This site asks a binder to cover exposed hydrophobic side chains on a small sheet and its neighboring loops while accommodating the charged and polar groups around them. The target is the molybdopterin synthase sulfur carrier subunit from Ogataea, and the binder is an antibody Fv. All structures and binding effects here are computed rather than measured, and may be mistaken.

Target sequence: MVAVAIEYFGPAKTYTNGVAHERVELTEPATLNTLIQHVGRSYSSEFAQYIVSSCGVVVNEDYVETERIGIEFFGKNIALQSGDVVGIIPPVSSG

Starting design: VH: EVQLVESGGGLVQPGGSLRLSCAASGFTAKIYYDHWVRQAPGKGLEWVASIFPAGNAKSYADSVKGRFTISADTSKNTAYLQMNSLRAEDTAVYYCARLEIRLGSPDNHGGALAYWGQGTLVTVSS VL: DIQMTQSPSSLSASVGDRVTITCRASQSILDDLAWYQQKPGKAPKLLIYSASSLESGVPSRFSGSRSGTDFTLTISSLQPEDFATYYCQQYHDGLTFGQGTKVEIK

In silico complex, binder last:
Amino acid sequence: MVAVAIEYFGPAKTYTNGVAHERVELTEPATLNTLIQHVGRSYSSEFAQYIVSSCGVVVNEDYVETERIGIEFFGKNIALQSGDVVGIIPPVSSG
Amino acid sequence: EVQLVESGGGLVQPGGSLRLSCAASGFTAKIYYDHWVRQAPGKGLEWVASIFPAGNAKSYADSVKGRFTISADTSKNTAYLQMNSLRAEDTAVYYCARLEIRLGSPDNHGGALAYWGQGTLVTVSS
Amino acid sequence: DIQMTQSPSSLSASVGDRVTITCRASQSILDDLAWYQQKPGKAPKLLIYSASSLESGVPSRFSGSRSGTDFTLTISSLQPEDFATYYCQQYHDGLTFGQGTKVEIK
Repeated sequence: MVAVAIEYFGPAKTYTNGVAHERVELTEPATLNTLIQHVGRSYSSEFAQYIVSSCGVVVNEDYVETERIGIEFFGKNIALQSGDVVGIIPPVSSG
Repeated sequence: EVQLVESGGGLVQPGGSLRLSCAASGFTAKIYYDHWVRQAPGKGLEWVASIFPAGNAKSYADSVKGRFTISADTSKNTAYLQMNSLRAEDTAVYYCARLEIRLGSPDNHGGALAYWGQGTLVTVSS
Repeated sequence: DIQMTQSPSSLSASVGDRVTITCRASQSILDDLAWYQQKPGKAPKLLIYSASSLESGVPSRFSGSRSGTDFTLTISSLQPEDFATYYCQQYHDGLTFGQGTKVEIK
């Protein structure tokens, strides 16, 4: 098991019912993809899609630069280690 | 010590253009937002535009869409606001503010704006 | 758009008074609410973030609270240096400021 933290910002916390951060345990091999799929199962598939399509994703202090190619493939090559912190950062939305 | 310094304000006629700069120093976070917030004389604060340089994401208030462009040069740690087609109602002090994202830190401020420059005045007048 | 309705627009108070300023969000913003102090000719200064967390270096006489979509800034004992304009600001979805409350010392 790999234990990571995830932090949610702004409108992402609407999908999590106000949870701003949580610890997640992932089976190996743990990747950003397996984390996002876990979040989709824990809250909703709409949330997982929102993250992949609209949010900035940060692992520790590094922005994840990858194409937005859908939940199935997003972050598959980004390994996670115990103690990693992942940030879910929605866009600044306004009119 | 962290610092934000705005520059580029001045007097311009309606329909004119100005480019504002926000030079940042002393900041250490790799992930951050830069925001422009303006304040017309005697009025309240109004958000204008934001940039997330790491994700190349930009957002604008409706009142400035199509006329203003926010950009950044991360190698110079500087954000810019290109203001075109200026109107009298754009007259304001323009502040820049920086939000640092520091995961796992109690000092991440949740999205609040802890760091502000001192502002640069833009006057749009005939 | 999330609108922030701030009240009152101004108030006068004496040194030592308890001062209360309120903001109401037009929809749920959870705790994504900041309070700023602004003195004439100066940039805004962050006082409170996440509805109730006190920014470092801000005196403990300042406090923030939330009840649903209603938010309150309280100054427990007004000091001469607290003469300023105060703004709430949501950062849940977009960035929207309240109209401001000018606090004048009698």

Binder residues are marked HC (heavy chain) or LC (light chain) and numbered sequentially along each chain; unmarked residues belong to the target. The starting design is the first lead, and each new design is made from, and compared with, the current lead.

Q: Does HC p.Asn108Asp improve predicted binding, or is it a liability?

A: Neither; it's neutral, and the lead stays. In CDR-H3, HC Asn108 only grazes Glu7 and Phe9. Aspartate puts a negative charge near Glu7, but any repulsion seems mild at this marginal contact.

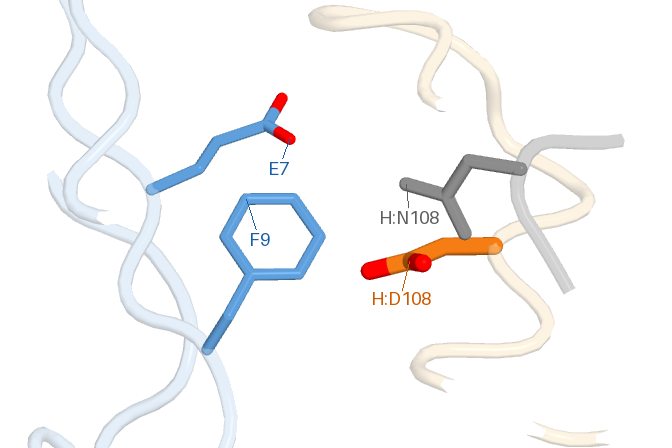
HC p.Asn108Asp near Glu7 and Phe9, with the old side chain gray, the new one orange and target residues blue. These views use one predicted model apiece and draw its polar contacts as dashes; the discussion ignores those that don't recur across predictions.

Q: Is the HC p.Gly55Ser/LC p.Leu30Phe variant predicted to be the better binder?

A: Yes, predicted better, and it becomes the current lead. In CDR-H2, serine rests against Tyr63, which glycine hardly reached. In CDR-L1, phenylalanine extends leucine's Lys13 contact to Thr14, Asn17 and Gly18. HC Asn108 gains a hydrogen bond to Glu7, while HC Ser50 packing and an HC Ser59 hydrogen bond at Val92 disappear. Broader coverage may help, but neither mutation can take sole credit.

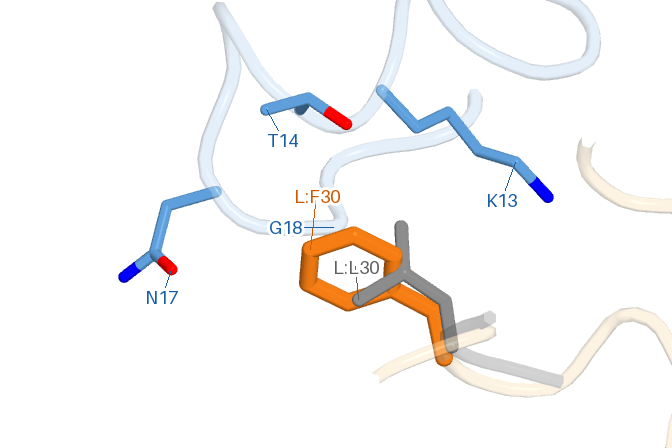
LC p.Leu30Phe with Lys13, Thr14, Asn17 and Gly18.

Q: Would HC p.Phe52Tyr/LC p.Leu95Gln make the binder better?

A: Probably not; it looks far worse in the prediction and is dropped. The CDR-H2 ring still meets Tyr63, but neighboring HC Ala54 and HC Ser55 no longer do. In CDR-L3, glutamine loses leucine's faint Val92 contact. Added polarity may unsettle these hydrophobic patches, though either mutation could be responsible.

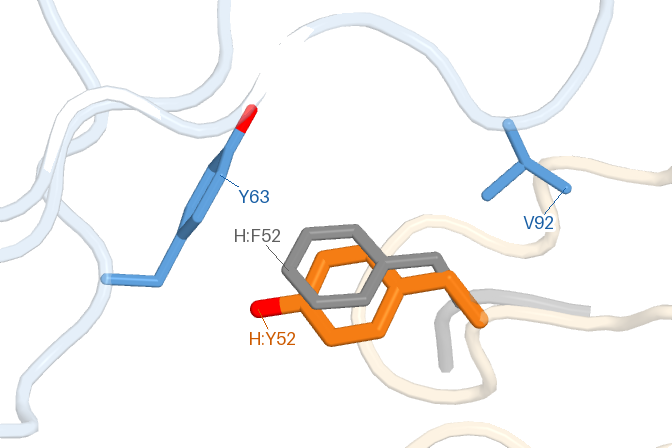
HC p.Phe52Tyr with Tyr63 and Val92.

Q: Would you expect LC p.Phe30Thr to loosen the binder's hold?

A: No, the predicted hold is about the same, so phenylalanine stays. Threonine keeps Lys13 but gives up Thr14, Asn17 and Gly18. The ring's wider coverage therefore seems dispensable.

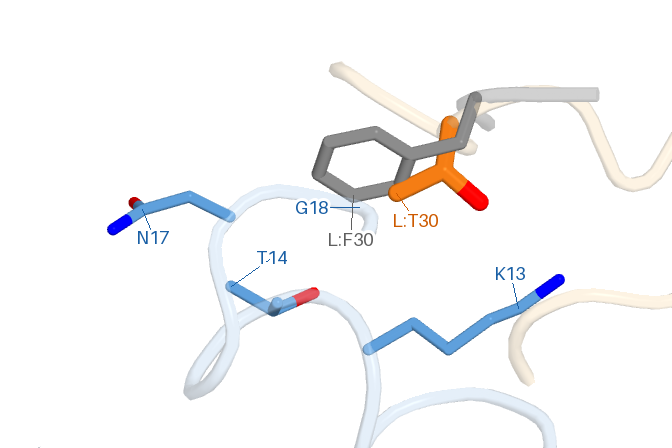
LC p.Phe30Thr with Lys13, Thr14, Asn17 and Gly18.

Q: Say we engineer in HC p.Ser59Ala/p.Ile101Val. Gain, loss, or no real change in binding?

A: No real change is predicted, and neither is kept. In CDR-H2, alanine adds Ser94 to serine's Val92 contact, and the HC Tyr60 backbone bonds to Ser94 and Gly95. In CDR-H3, the shorter valine loses Phe9 and scarcely reaches Ile89. Gains at the target's tail may offset the thinner hydrophobic packing.

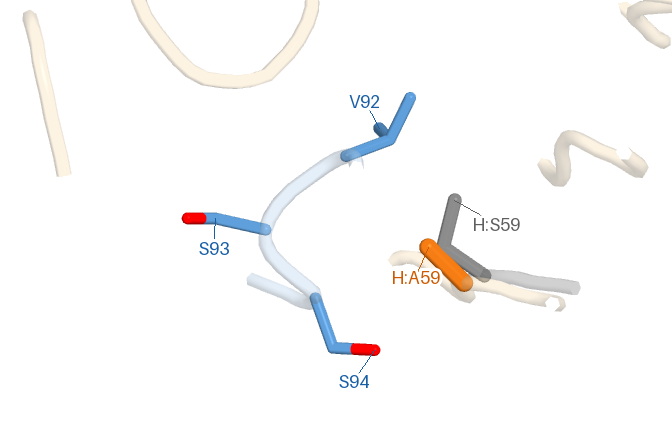
HC p.Ser59Ala with Val92, Ser93 and Ser94.

Q: On the current lead, does HC p.Asn108Asp improve binding, or is it a liability?

A: Neither; it's computed to be neutral and is set aside. This time asparagine has a hydrogen bond to Glu7 to lose, and aspartate replaces it with a nearby like charge. That bond apparently contributes little.

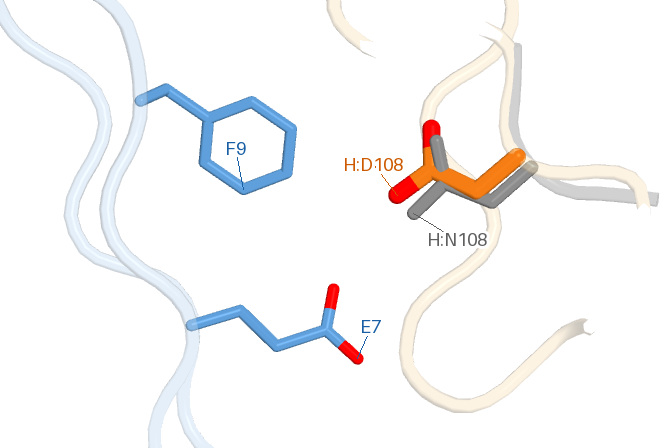
HC p.Asn108Asp with Glu7 and Phe9.

Q: Is HC p.Phe52Asn/LC p.His92Phe predicted to be the better binder?

A: No, predicted comparable; the lead stands. HC Asn52 hydrogen-bonds to Tyr63 where the ring packed. In CDR-L3, LC Phe92 still lies against Gly10 and Pro11 but cannot make histidine's bonds to Thr14 and the Gly10 backbone. LC Asp93 gains a bond to the Ser93 backbone, so the polar exchanges may balance.

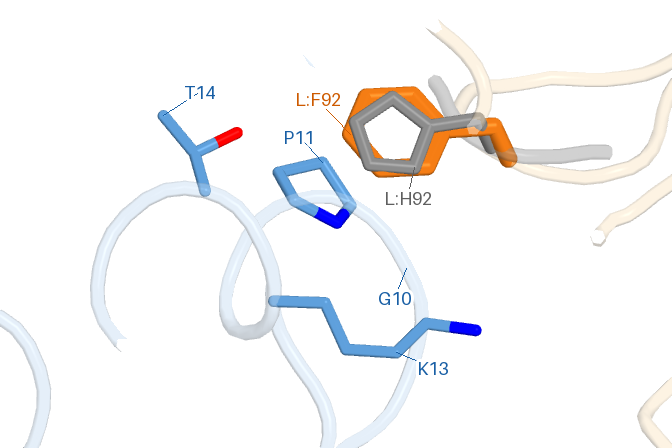
LC p.His92Phe with Gly10, Pro11, Lys13 and Thr14.

Q: Would HC p.Lys30His/p.Leu103Arg make the binder better?

A: Probably not; modelled binding is far worse, and both are discarded. Histidine forfeits the CDR-H1 lysine's salt bridge to Asp62. In CDR-H3, leucine nestles among Glu7, Phe9, Val58, Asn60, Val85, Val86 and Gly87. Arginine leaves much of that patch, reaching Glu61 and the Gly83 backbone instead. Uncovering hydrophobic surface plausibly hurts, despite a new HC Arg102 salt bridge to Glu61, but the mutations' effects cannot be separated.

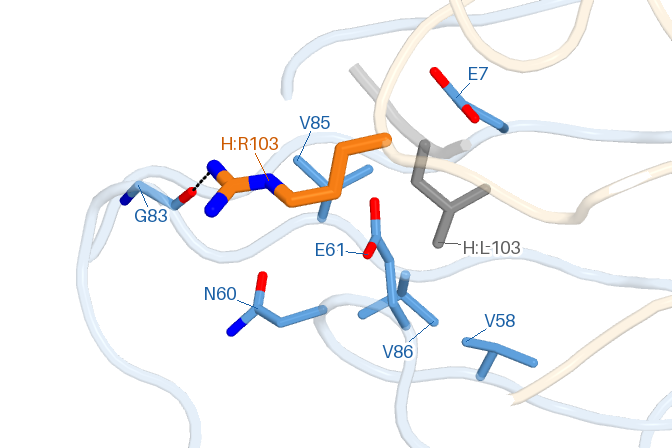
HC p.Leu103Arg with Glu7, Val58, Asn60, Glu61, Gly83 and Val85.

Q: Would you expect HC p.Tyr33Ile to loosen the binder's hold?

A: No, it tightens the predicted hold and gives the new lead. In CDR-H1, tyrosine touches Ile89 and Val92, whereas isoleucine touches only Val92. HC Phe52 now takes over Ile89, HC Ser50 regains Val92, and HC Ser59 trades Val92 packing for a bond to the Ser93 backbone. The smaller hydrophobic side chain seems to let its neighbors settle closer.

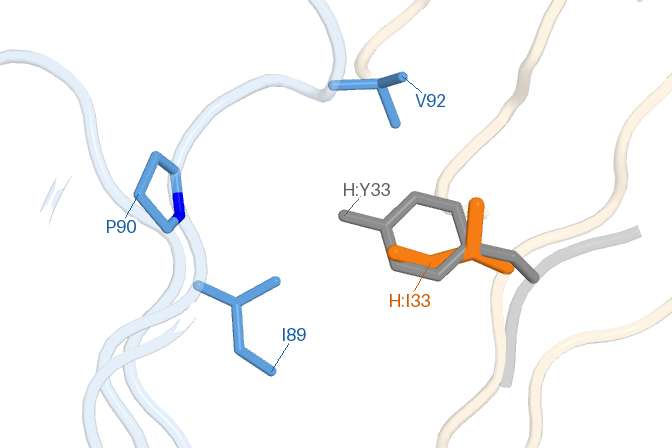
HC p.Tyr33Ile with Ile89, Pro90 and Val92.

Q: Say we introduce HC p.Ser50Trp/p.Gly104Tyr. Gain, loss, or no real change?

A: A predicted loss, so the lead stays. In CDR-H3, tyrosine keeps glycine's backbone bond to Glu7 and adds contacts that include Ala5, His21 and Val85. In CDR-H2, tryptophan meets Val92 as serine did, but HC Ile33 loses that contact, and bonds to the Ser93 and Ser94 backbone vanish. Crowding around Val92 is a plausible cause, though neither mutation is tested alone.

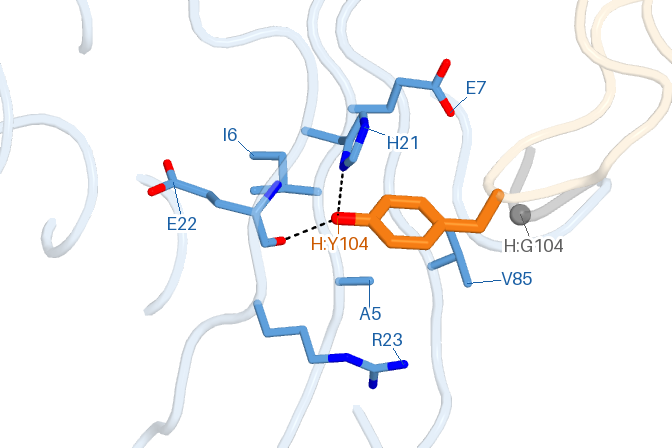
HC p.Gly104Tyr with Ala5, Glu7, His21, Glu22 and Val85.

Q: Does LC p.Asp32Glu improve binding, or is it a liability?

A: Neither; the prediction is neutral, and aspartate remains. Both acids form a salt bridge from CDR-L1 to Lys13. The longer glutamate also leans on that lysine and bonds to the Gly10 backbone, suggesting that extra reach adds little once the charge is paired.

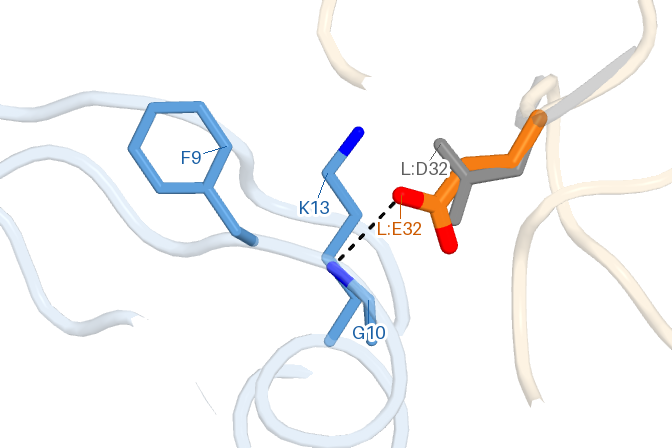
LC p.Asp32Glu with Phe9, Gly10 and Lys13.

Q: Is the HC p.Ile31Trp variant predicted to be the better binder?

A: No, predicted far worse, and it is dropped. Tryptophan retains the CDR-H1 isoleucine's Val58 and Tyr63 contacts and spreads onto Glu61 and Asp62. Meanwhile HC Ile101 loses Phe9 and HC Leu103 loses Val86. The bulky ring may prevent CDR-H3 from seating well on the sheet.

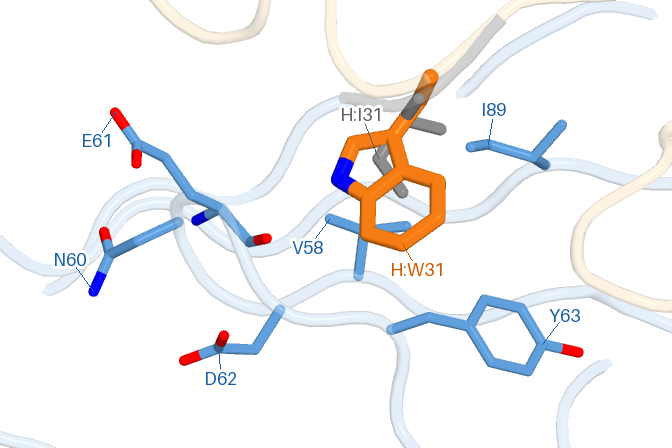
HC p.Ile31Trp with Val58, Glu61, Asp62 and Tyr63.

Q: Would HC p.Gly104Asn/p.Asn108Gly make the binder better?

A: Probably not; predicted binding looks unchanged, and the lead holds. HC Asn104 preserves the backbone bond to Glu7 and adds Val85 packing, while HC Gly108 gives up its predecessor's Glu7 bond. This again suggests that the latter bond is optional.

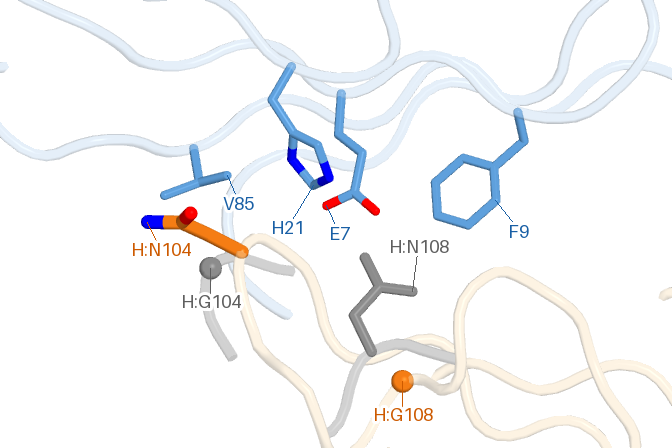
HC p.Gly104Asn/p.Asn108Gly with Glu7, Phe9, His21 and Val85.

Q: Would you expect HC p.Gly111Leu to loosen the binder's hold?

A: No, the computed hold is much the same, and glycine stays. This CDR-H3 position goes from no lasting contact to packing against Phe9, but HC Ile101 loses Phe9. One hydrophobic partner seems simply to replace another.

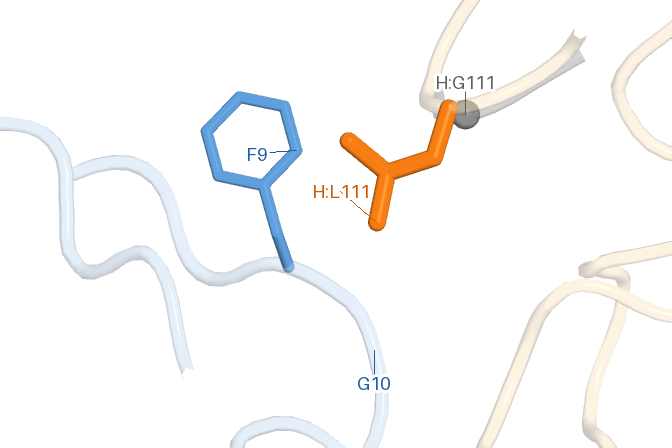
HC p.Gly111Leu with Phe9 and Gly10.

Q: Say we engineer in LC p.His92Tyr. Gain, loss, or no real change?

A: No real change is predicted, so histidine stays. Tyrosine preserves Pro11 packing and the Thr14 bond, loses Lys13, and rests on Gly10 instead of bonding to it. HC Phe52 also loses Ile89. Either polar ring appears adequate here.

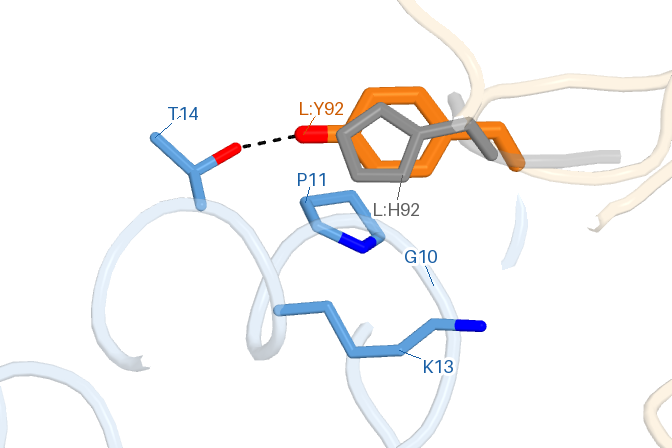
LC p.His92Tyr with Gly10, Pro11, Lys13 and Thr14.

Q: Does HC p.Gly110Trp/LC p.His92Leu improve binding, or is it a liability?

A: Neither; it's modelled as neutral and is not kept. Where the CDR-H3 glycine only brushes Phe9, tryptophan covers Glu7, Phe9, Ala20 and His21. Leucine loses histidine's hydrogen bonds and touches only Thr14. The effects may cancel, or both may be small.

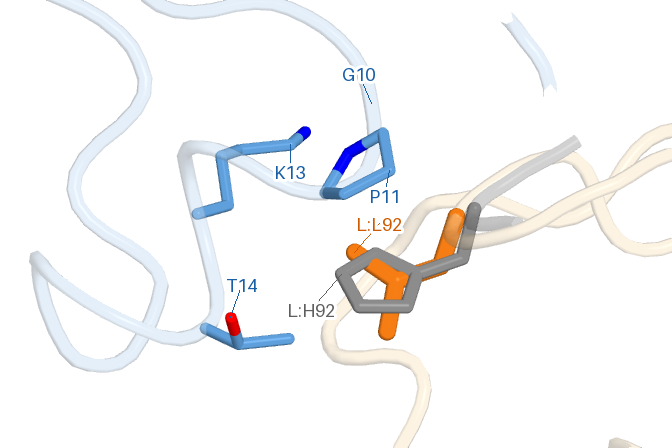
LC p.His92Leu with Gly10, Pro11, Lys13 and Thr14.

Q: Is the HC p.Ala54His variant predicted to be the better binder?

A: No, predicted comparable, and alanine remains. Both side chains lie against Tyr63 from CDR-H2. The larger ring finds no new partner, so a methyl group seems sufficient.

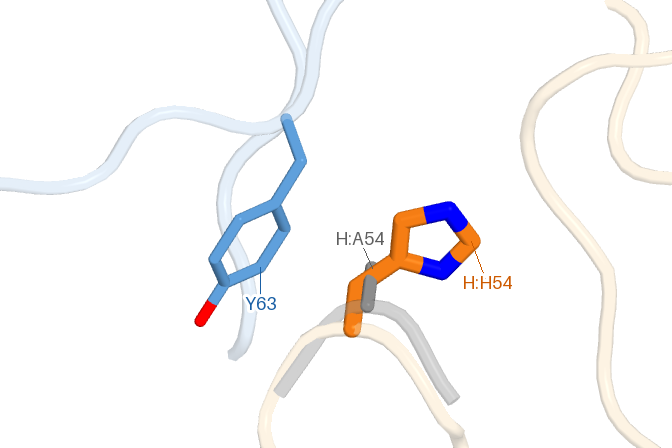
HC p.Ala54His with Tyr63.

Q: Would HC p.Leu103Phe make the binder better?

A: Probably not; it is predicted to bind worse and is discarded. Phenylalanine keeps much of leucine's patch but exchanges Asn60 and Val86 for Glu61, and LC Asp93 loses its bonds to Ser94. Although HC Lys30 gains a salt bridge to Asp62, the flat ring seems a poorer fit than branched leucine.

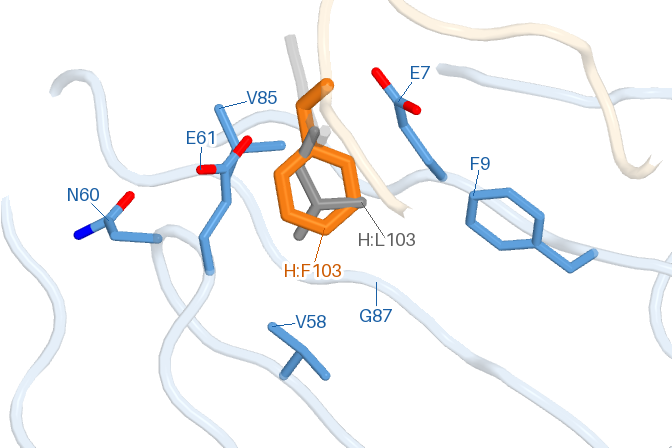
HC p.Leu103Phe with Glu7, Phe9, Val58, Asn60, Glu61 and Val85.

The best design overall carries HC p.Tyr33Ile/p.Gly55Ser/LC p.Leu30Phe. It is predicted to bind far better than the starting design, with a confidently modelled interface.

Final design: VH: EVQLVESGGGLVQPGGSLRLSCAASGFTAKIYIDHWVRQAPGKGLEWVASIFPASNAKSYADSVKGRFTISADTSKNTAYLQMNSLRAEDTAVYYCARLEIRLGSPDNHGGALAYWGQGTLVTVSS VL: DIQMTQSPSSLSASVGDRVTITCRASQSIFDDLAWYQQKPGKAPKLLIYSASSLESGVPSRFSGSRSGTDFTLTISSLQPEDFATYYCQQYHDGLTFGQGTKVEIK

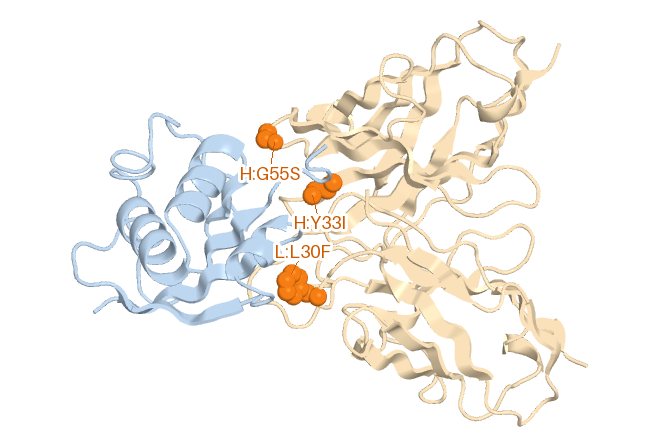
The whole final complex, target pale blue and binder pale orange, with side chains that differ from the start as orange spheres.

Against this target, the predictions favor compact hydrophobic side chains at the center: HC Leu103 among Phe9, Val58 and Val85, HC Ile31 against Val58 and Tyr63, and HC Ile33 against Val92. HC Ile101 covers Phe9 and Ile89, while HC Phe52, HC Ala54 and HC Ser55 gather around Tyr63. Around this center, the favored design pairs an acid at LC 32 with Lys13, bonds the HC 104 backbone to Glu7, and holds Ser94 with LC Asp93. HC 54, HC 108, LC 30 and LC 92 appear tolerant of substitution.

The predictions argue most clearly against large rings at HC 31, HC 33 and HC 103. They also disfavor the pairs HC p.Phe52Tyr/LC p.Leu95Gln, HC p.Lys30His/p.Leu103Arg and HC p.Ser50Trp/p.Gly104Tyr, without singling out a culprit. Throughout, they reward a close fit on the hydrophobic surface more than added contacts at its edge.